# Supplementary Note: Side-Chain Swaps in a Three-Helix Minibinder Against LAMTOR3

The target was the Ragulator complex protein LAMTOR3 from the whipworm *Trichuris*; Ragulator is best known for helping to anchor mTORC1 signalling at the lysosome. Its chosen site posed a mixed chemical problem. A greasy strip, formed by two helices and a strand, lay beside loops and a helix end that carried both acidic and basic residues. A binder therefore had to bury nonpolar surface while also answering charge with charge.

Every structure described here was modelled, and every effect on binding came from a computed interface score; nothing was measured at the bench.

Target sequence: MSSVERLRKYVKEVAGRVEQVYEVIFTDRDGVPIFKCTVDSSVEMASLPPFLTTQAVALDQLAKIGVGNLKYVAFFYNQYQVVLIQYGVTHLTLIASAHANTSRLLDLGKDLFPLIQKFQSVAAHAANH

Starting binder sequence: NRRIRREIKEIKIKIYRLMIELEKAKSPKEKKRIIKEIESELDKLEKLLAKSGGSSPYVQYVKAYIALVRLFLAAVEQN

A model of the two together, with the target as the first chain:
Amino acid sequence: MSSVERLRKYVKEVAGRVEQVYEVIFTDRDGVPIFKCTVDSSVEMASLPPFLTTQAVALDQLAKIGVGNLKYVAFFYNQYQVVLIQYGVTHLTLIASAHANTSRLLDLGKDLFPLIQKFQSVAAHAANH
Amino acid sequence: NRRIRREIKEIKIKIYRLMIELEKAKSPKEKKRIIKEIESELDKLEKLLAKSGGSSPYVQYVKAYIALVRLFLAAVEQN
Repeated sequence: MSSVERLRKYVKEVAGRVEQVYEVIFTDRDGVPIFKCTVDSSVEMASLPPFLTTQAVALDQLAKIGVGNLKYVAFFYNQYQVVLIQYGVTHLTLIASAHANTSRLLDLGKDLFPLIQKFQSVAAHAANH
Repeated sequence: NRRIRREIKEIKIKIYRLMIELEKAKSPKEKKRIIKEIESELDKLEKLLAKSGGSSPYVQYVKAYIALVRLFLAAVEQN
């Protein structure tokens, strides 16, 4: 089992602790996916690059409100919710049922934080050099 | 500048599609071929950044993206 397969298994186990999570996606700031883990059935339309990159544009516009640093946004659609959490130069995108517990989804960001910190460290080092 | 940013985004999306193919690859030979294609696309990104010059936030974001992709490529080759 490769290191990537071990990583995918880890993410799937952590995210599976929350009912009705479908996909966990790490993207860059443009919303371009870098790593995707399907926890349940794939949500093809919502996980496509055009959809994810459009959400990143929306976040850039919301940041212009100027009331502080934007931490996360939840988008609710008829059948799905998409929770996007900003971690510096990367975004964590969670696709789940519209009926999933949004507070528990936000807690997944905390549960995955050791992995997120690894990504932030690698990204920050490269950006400064 | 707008043309370069569009080209960078298109390259990143192509890299993502290649990474999906890499996950589906059945043999080490096929995996190495796909990794070489991804590395070629990463080289294109680095060349575009050299043309832009400077250290704008956008350039830093693309450098971070390149580093993260390379992290995952190394992890695929690591057993």

The 79-residue binder met the target through helix 1, helix 3 and its C-terminal tail. In the starting model, the binder's Leu68 and Phe72 lay in the nonpolar strip around the target's Ile34 and Phe119. The binder's Lys12 faced the target's Asp28 and Asp30, and its Glu23 faced the target's Arg8. Each mutant below was compared with the parent, meaning the best design up to that point.

## 1. E23Q and L68K

Glu23, on helix 1, formed a salt bridge with the target's Arg8. Leu68, on helix 3, nestled against Ile34, Phe119, Val122 and Ala123. Variant E23Q plus L68K: predicted affinity loss, and a large one, so the parent was kept. The model gave no trustworthy placement for the mutant, leaving its contacts unknown. A likely reason was the charge that Lys68 brought to a nonpolar pocket, although the two swaps were not separated.

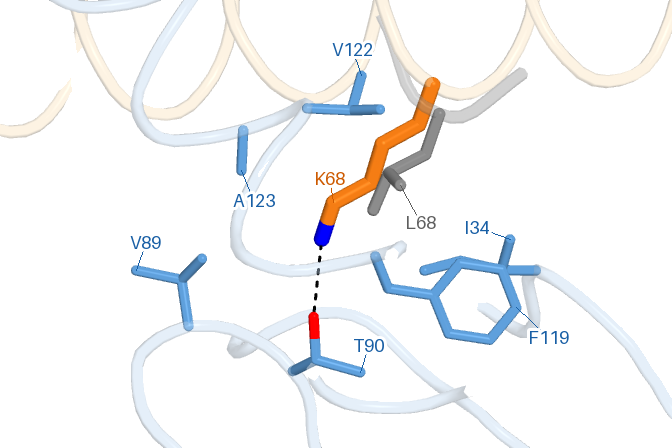
Close-up of L68K, with the old side chain gray, the new one orange and target residues including Ile34, Phe119 and Val122 blue. Only one of the repeated predictions is pictured each time, with dashes for its possible hydrogen bonds; the text follows the consensus of the predictions, so the two can differ.

## 2. Y65R and V76A

Tyr65, on helix 3, rested against the target's Asp28 and Ile34. Val76, near the end of the same helix, covered Val4. Under Y65R plus V76A, the predicted affinity of the binder moved sharply downward, and the parent stayed in place. No dependable docked arrangement emerged. Arg65 could in principle have paired with Asp28, but it gave up an aromatic ring beside Ile34, which may have cost more; the share due to V76A was unknown.

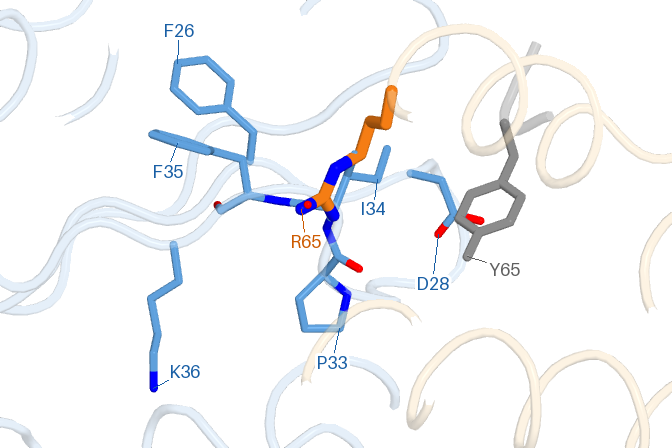
Close-up of Y65R, laid onto the parent's pose, near the target's Asp28, Ile34 and Phe35.

## 3. Y61F and F72R

Tyr61 touched the target's Arg29 and Val89 from helix 3. Phe72, two turns or so further along, sat among Leu7, Ile34, Phe35 and Phe119. Probably, by the model's estimate, Y61F plus F72R left the binder binding the target far less tightly. The parent was retained. The mutant's position on the target could not be resolved. The Y61F swap was modest, so the charged Arg72 in a greasy setting was the likelier culprit, though this was not isolated.

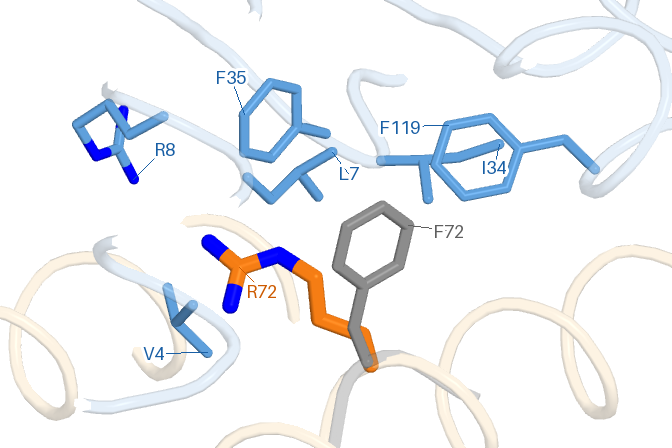
Close-up of F72R with the target's Leu7, Ile34, Phe35 and Phe119.

## 4. K12N and Q60L

Lys12, on helix 1, made salt bridges with the target's Asp28 and Asp30 and also lay along Val32. Gln60, on helix 3, leaned on Ala127. With K12N plus Q60L, the binder was expected to bind much less tightly, and neither swap was carried forward. The prediction offered no reliable interface to inspect. Asn12 was shorter and uncharged, so it could not have replaced the salt bridges; that loss probably mattered, with any effect of Leu60 unresolved.

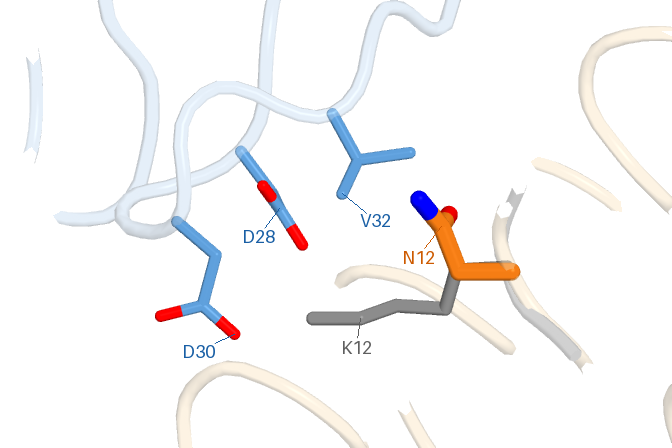
Close-up of K12N, laid onto the parent's pose, with the target's Asp28, Asp30 and Val32.

## 5. K12I and N79Y

Lys12 was changed again, from the same salt bridges with Asp28 and Asp30. Asn79, the last residue of the binder, had only a glancing contact with the target's Arg6. Variant K12I plus N79Y: a large predicted affinity loss, with the parent unchanged. Again the complex could not be placed with confidence. Ile12 could have suited Val32 but offered nothing to two acidic residues, a plausible reason for the drop. The contribution of Tyr79 remained open.

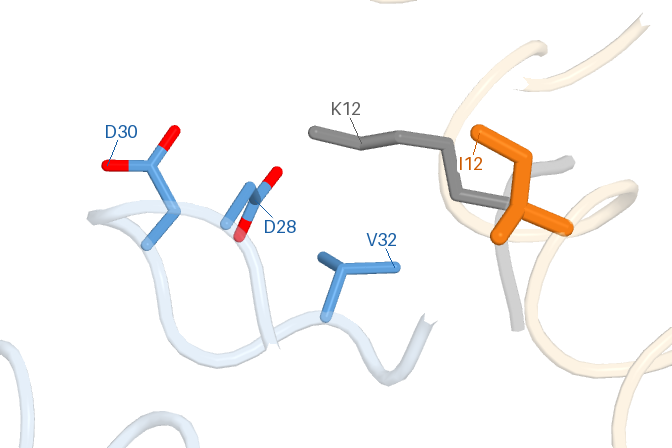
Close-up of K12I with the target's Asp28, Asp30 and Val32.

## 6. K63E and V76A

Lys63, on helix 3, lay at the margin and only brushed the target's Ala126. Val76 once more began in contact with Val4. Under K63E plus V76A, predicted affinity moved far downward, and the parent was kept. The mutant's contacts could not be read, because its modelled pose was unreliable. Ala76 would have covered less of Val4, while Glu63 reversed a charge at the edge; nothing here showed which swap was responsible.

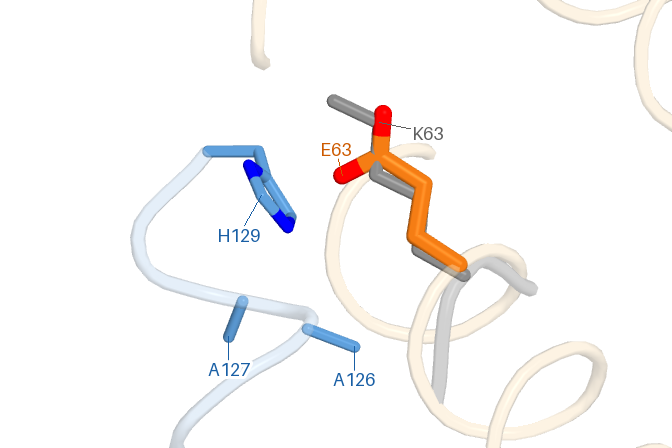
Close-up of K63E with the target's Ala126, Ala127 and His129.

## 7. Y16M and A64F

Tyr16, on helix 1, lay over the target's Pro33 and Pro49. Ala64, on helix 3, fitted closely against Val89 and Ala123. Probably, Y16M plus A64F left the binder binding the target much less tightly, according to the model. The parent was not replaced. No settled complex was available to compare. One swap removed an aromatic ring and the other put a bulky one where a methyl group had fitted; either could have contributed.

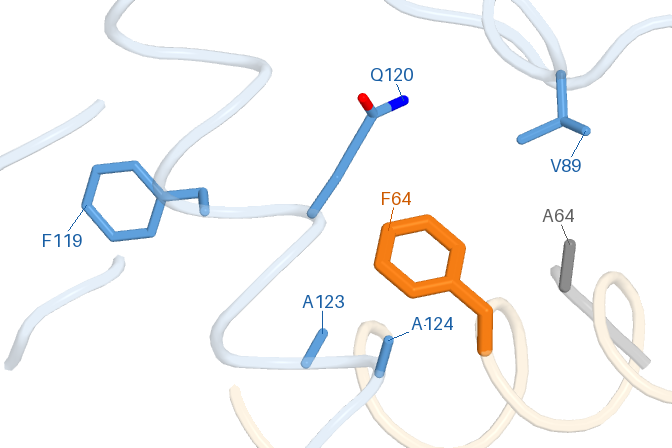
Close-up of A64F with the target's Val89, Phe119, Ala123 and Ala124.

## 8. Y65M and A75W

Tyr65 again started against the target's Asp28 and Ile34. Ala75, late in helix 3, made slight contact with Ser2, Ser3 and Val4. With Y65M plus A75W, the binder was expected to bind far less tightly, so the parent carried on. The predicted arrangement was too uncertain to yield contacts. Met65 kept nonpolar character but lost the ring and hydroxyl, while Trp75 was far larger than alanine; the two effects could not be told apart.

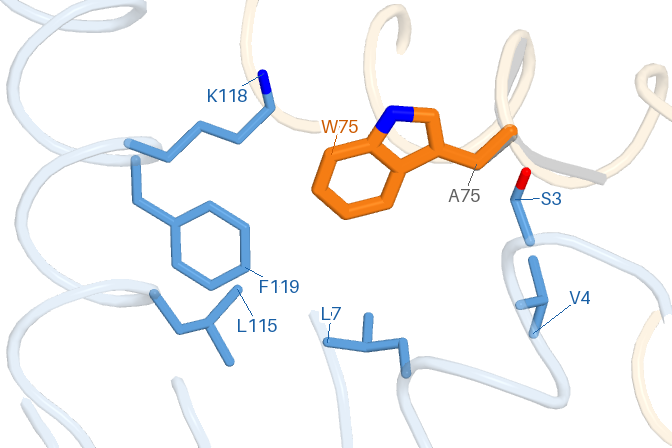
Close-up of A75W with the target's Ser3, Val4, Leu7 and Phe119.

## 9. F72N and V76L

Phe72 began in its nonpolar surroundings of Leu7, Ile34, Phe35 and Phe119, and Val76 in its place against Val4. Variant F72N plus V76L: predicted affinity loss, again large, and the parent stood. The model did not commit to a binding pose. Asn72 was small and polar where a large aromatic group had been buried, which probably explained much of the fall. Leu76 was a milder change, but its effect was not tested alone.

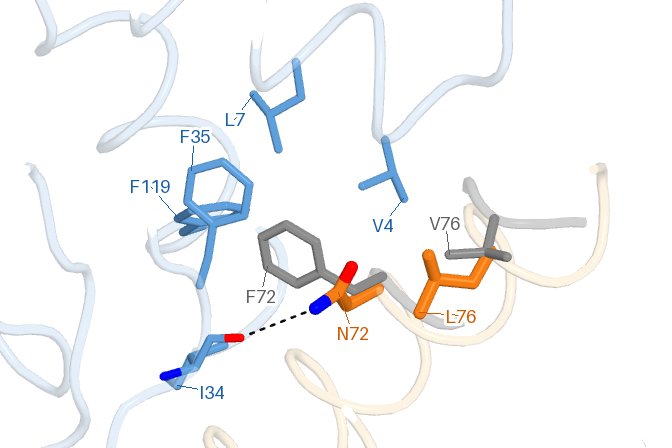
Close-up of F72N and V76L with the target's Val4, Leu7, Ile34 and Phe119.

## 10. A64L and V76I

Ala64 started against the target's Val89 and Ala123, and Val76 against Val4. Under A64L plus V76I, the predicted affinity moved sharply downward, and the parent was kept. This time the interface could be read. Leu64 held both old contacts and added Ala124, while Ile76 still met Val4. Elsewhere, Ala67 gained Ala123 and Ala127, but Gln60 lost Ala127, Leu68 lost Val122 and Gln78 lost its hydrogen bond to Ser3. The added bulk at 64 may have disturbed neighbouring contacts.

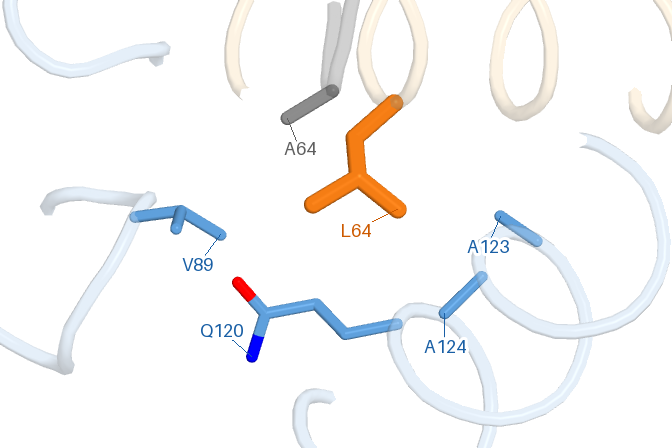
Close-up of A64L with the target's Val89, Gln120, Ala123 and Ala124.

## 11. M19F and Q78F

Met19, on helix 1, made marginal contact with the target's Ile34. Gln78, in the C-terminal tail, formed a hydrogen bond to Ser3. Probably, on the computed evidence, M19F plus Q78F left the binder binding the target much less tightly. The parent remained. No credible pose was returned. Phe78 could not have supplied a side-chain hydrogen bond, a possible reason for the loss, but the effect of the larger Phe19 was not separated from it.

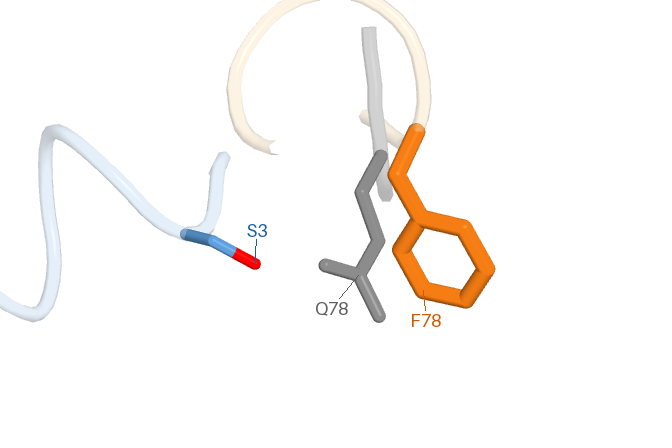
Close-up of Q78F, laid onto the parent's pose, near the target's Ser3.

## 12. Y61N and A75L

Tyr61 touched the target's Arg29 and Val89. Ala75 made only slight contact with Ser2, Ser3 and Val4. With Y61N plus A75L, the binder was expected to bind more tightly, and both swaps entered the new parent. Asn61 kept Arg29 but not Val89. Leu75 sat firmly against Ser3 and Val4, and its backbone hydrogen-bonded with theirs. Gln78 exchanged its earlier hydrogen bond to Ser3 for a backbone-to-backbone one, and Ile13 lost Val32. The larger nonpolar side chain at 75 probably helped, though the pair was tested together.

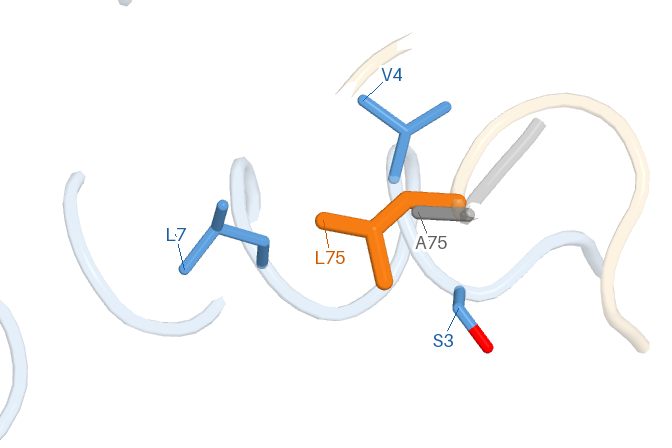
Close-up of A75L with the target's Ser3, Val4 and Leu7.

## 13. E23Q and L71H

Glu23 now both touched and salt-bridged the target's Arg8. Leu71, on helix 3, lay against Phe119. Variant E23Q plus L71H: predicted affinity parity, so the parent was left as it was. Gln23 stayed beside Arg8 without the salt bridge, His71 met Val122 instead of Phe119, and Gln60 lost Ala127. These contacts did not explain the parity by themselves; small effects may have cancelled.

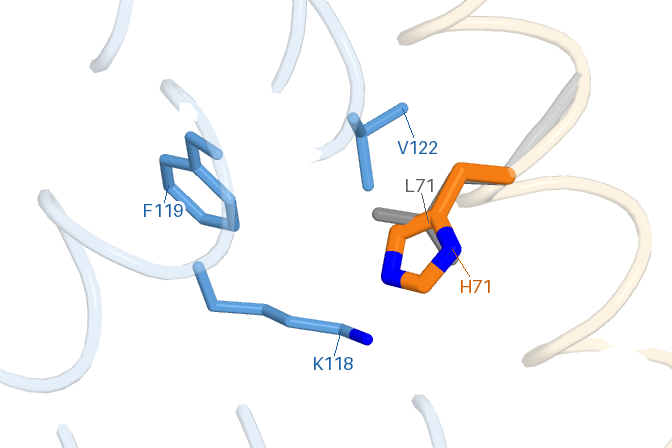
Close-up of L71H with the target's Lys118, Phe119 and Val122.

## 14. A67Q and L75I

Ala67, on helix 3, just grazed the target's Val122 and Ala126. Leu75 covered Ser3 and Val4 and shared backbone hydrogen bonds with them. Under A67Q plus L75I, the predicted affinity moved plainly downward, and the parent was retained. Gln67 settled on Ala126. Ile75 still covered Ser3 and Val4, but those backbone hydrogen bonds were gone, as was that between Gln78 and Ser3, which was replaced by another kind. Losing them may have been the cost, although Gln67 could also have contributed.

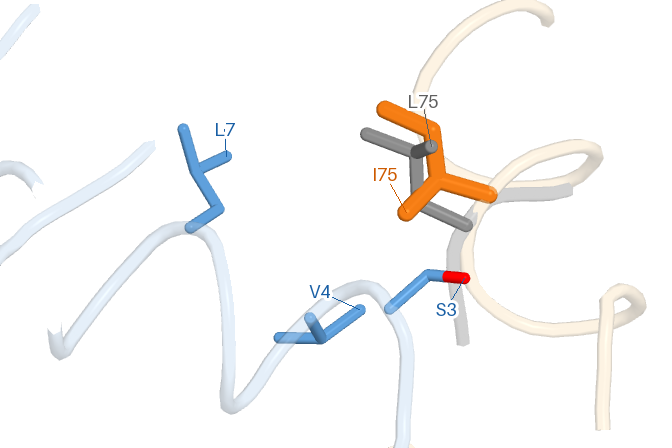
Close-up of L75I with the target's Ser3, Val4 and Leu7.

## 15. N61Y and L75H

Asn61 touched the target's Arg29; this swap restored the original tyrosine. Leu75 again began with its contacts and backbone hydrogen bonds to Ser3 and Val4. Probably, N61Y plus L75H left the binder binding the target far less tightly, as modelled, and the parent held. Tyr61 regained Val89, and Tyr58 gained a hydrogen bond to Asp30. His75, however, kept only Ser3, and the backbone hydrogen bonds from 75 and 78 disappeared. A more polar ring probably suited Val4 less well than leucine had.

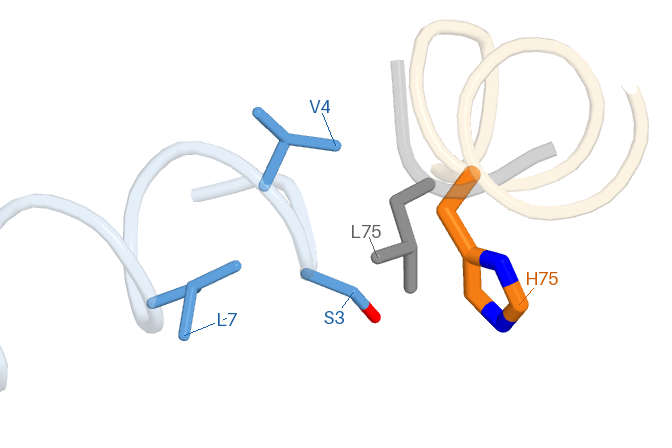
Close-up of L75H with the target's Ser3, Val4 and Leu7.

## 16. Y16W and V76I

Tyr16 lay over the target's Pro33 and Pro49, and Val76 touched Val4. With Y16W plus V76I, the binder was expected to bind more tightly, and both swaps were carried into a new parent. Trp16 kept Pro33, gave up Pro49 and reached Ile34, Phe35 and Lys36. Ile76 stayed on Val4, while Glu23 lost some contact with Arg8. The broader aromatic surface of tryptophan was a likely source of the gain, but Ile76 could have shared in it.

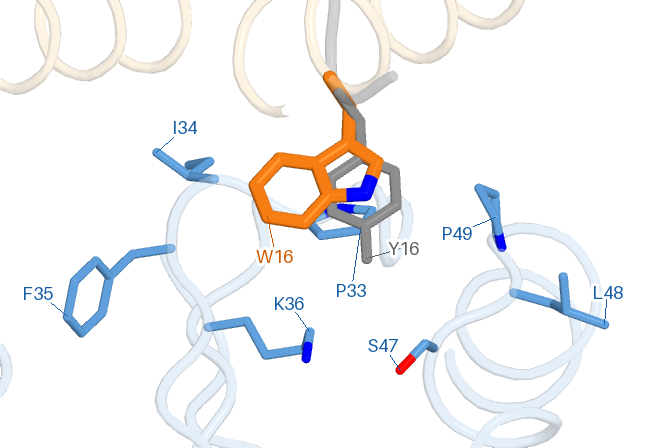
Close-up of Y16W with the target's Pro33, Ile34, Phe35, Lys36 and Pro49.

## 17. L71F and N79F

Leu71 lay against the target's Phe119. Asn79 formed a hydrogen bond to Arg6 through its own backbone. Variant L71F plus N79F: predicted affinity parity, and the parent was not replaced. Phe71 touched Lys118, Phe119 and Val122, while Phe79 reached Met1 and Ser2 in place of the bond to Arg6. The added nonpolar contact may have been offset by that lost hydrogen bond.

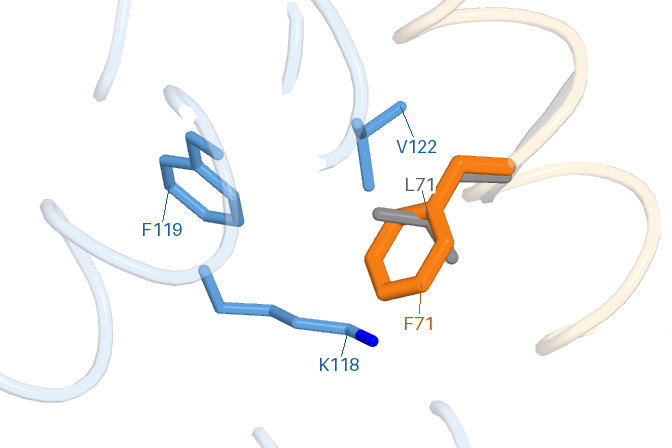
Close-up of L71F with the target's Lys118, Phe119 and Val122.

## The final design

The best design overall was the parent carrying Y16W, Y61N, A75L and V76I, which was predicted to bind better than the starting binder.

Final binder sequence: NRRIRREIKEIKIKIWRLMIELEKAKSPKEKKRIIKEIESELDKLEKLLAKSGGSSPYVQNVKAYIALVRLFLALIEQN

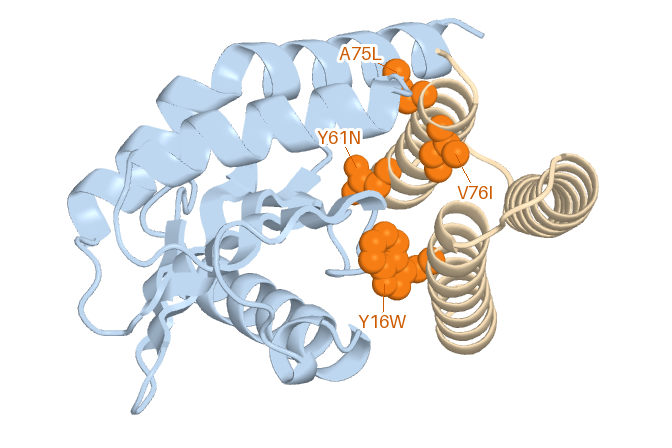
The whole final complex, with the target pale blue, the binder pale orange and the side chains that differ from the start shown as orange spheres.

## What this target wanted from a binder

The predictions favored a nonpolar core on helix 3. Position 72 called for a large aromatic side chain among Leu7, Ile34, Phe35 and Phe119, since both arginine and asparagine accompanied large losses. Leucine at 68 suited the same strip, and lysine there was a poor prospect. Tyrosine at 65 was best kept, as neither arginine nor methionine held up. Position 64 appeared to need something small: leucine and phenylalanine both came with large losses.

At 75, leucine was favored over every alternative tried beside Ser3 and Val4, including the close relative isoleucine. Position 76 needed a nonpolar side chain for Val4; isoleucine appeared in one gain and one loss, so its own value stayed uncertain.

On helix 1, position 12 wanted a positive charge for Asp28 and Asp30, and position 16 a broad aromatic ring, with tryptophan preferred. Positions 23 and 71 looked more forgiving in the later parent. Asparagine at 61 was compatible with the best design, but its own effect was never isolated. Above all, the predictions advised against placing charge or small polar groups in the greasy strip, or bulk where helix 3 ran close to the target. Because swaps were tested in pairs, each of these lessons remains an inference.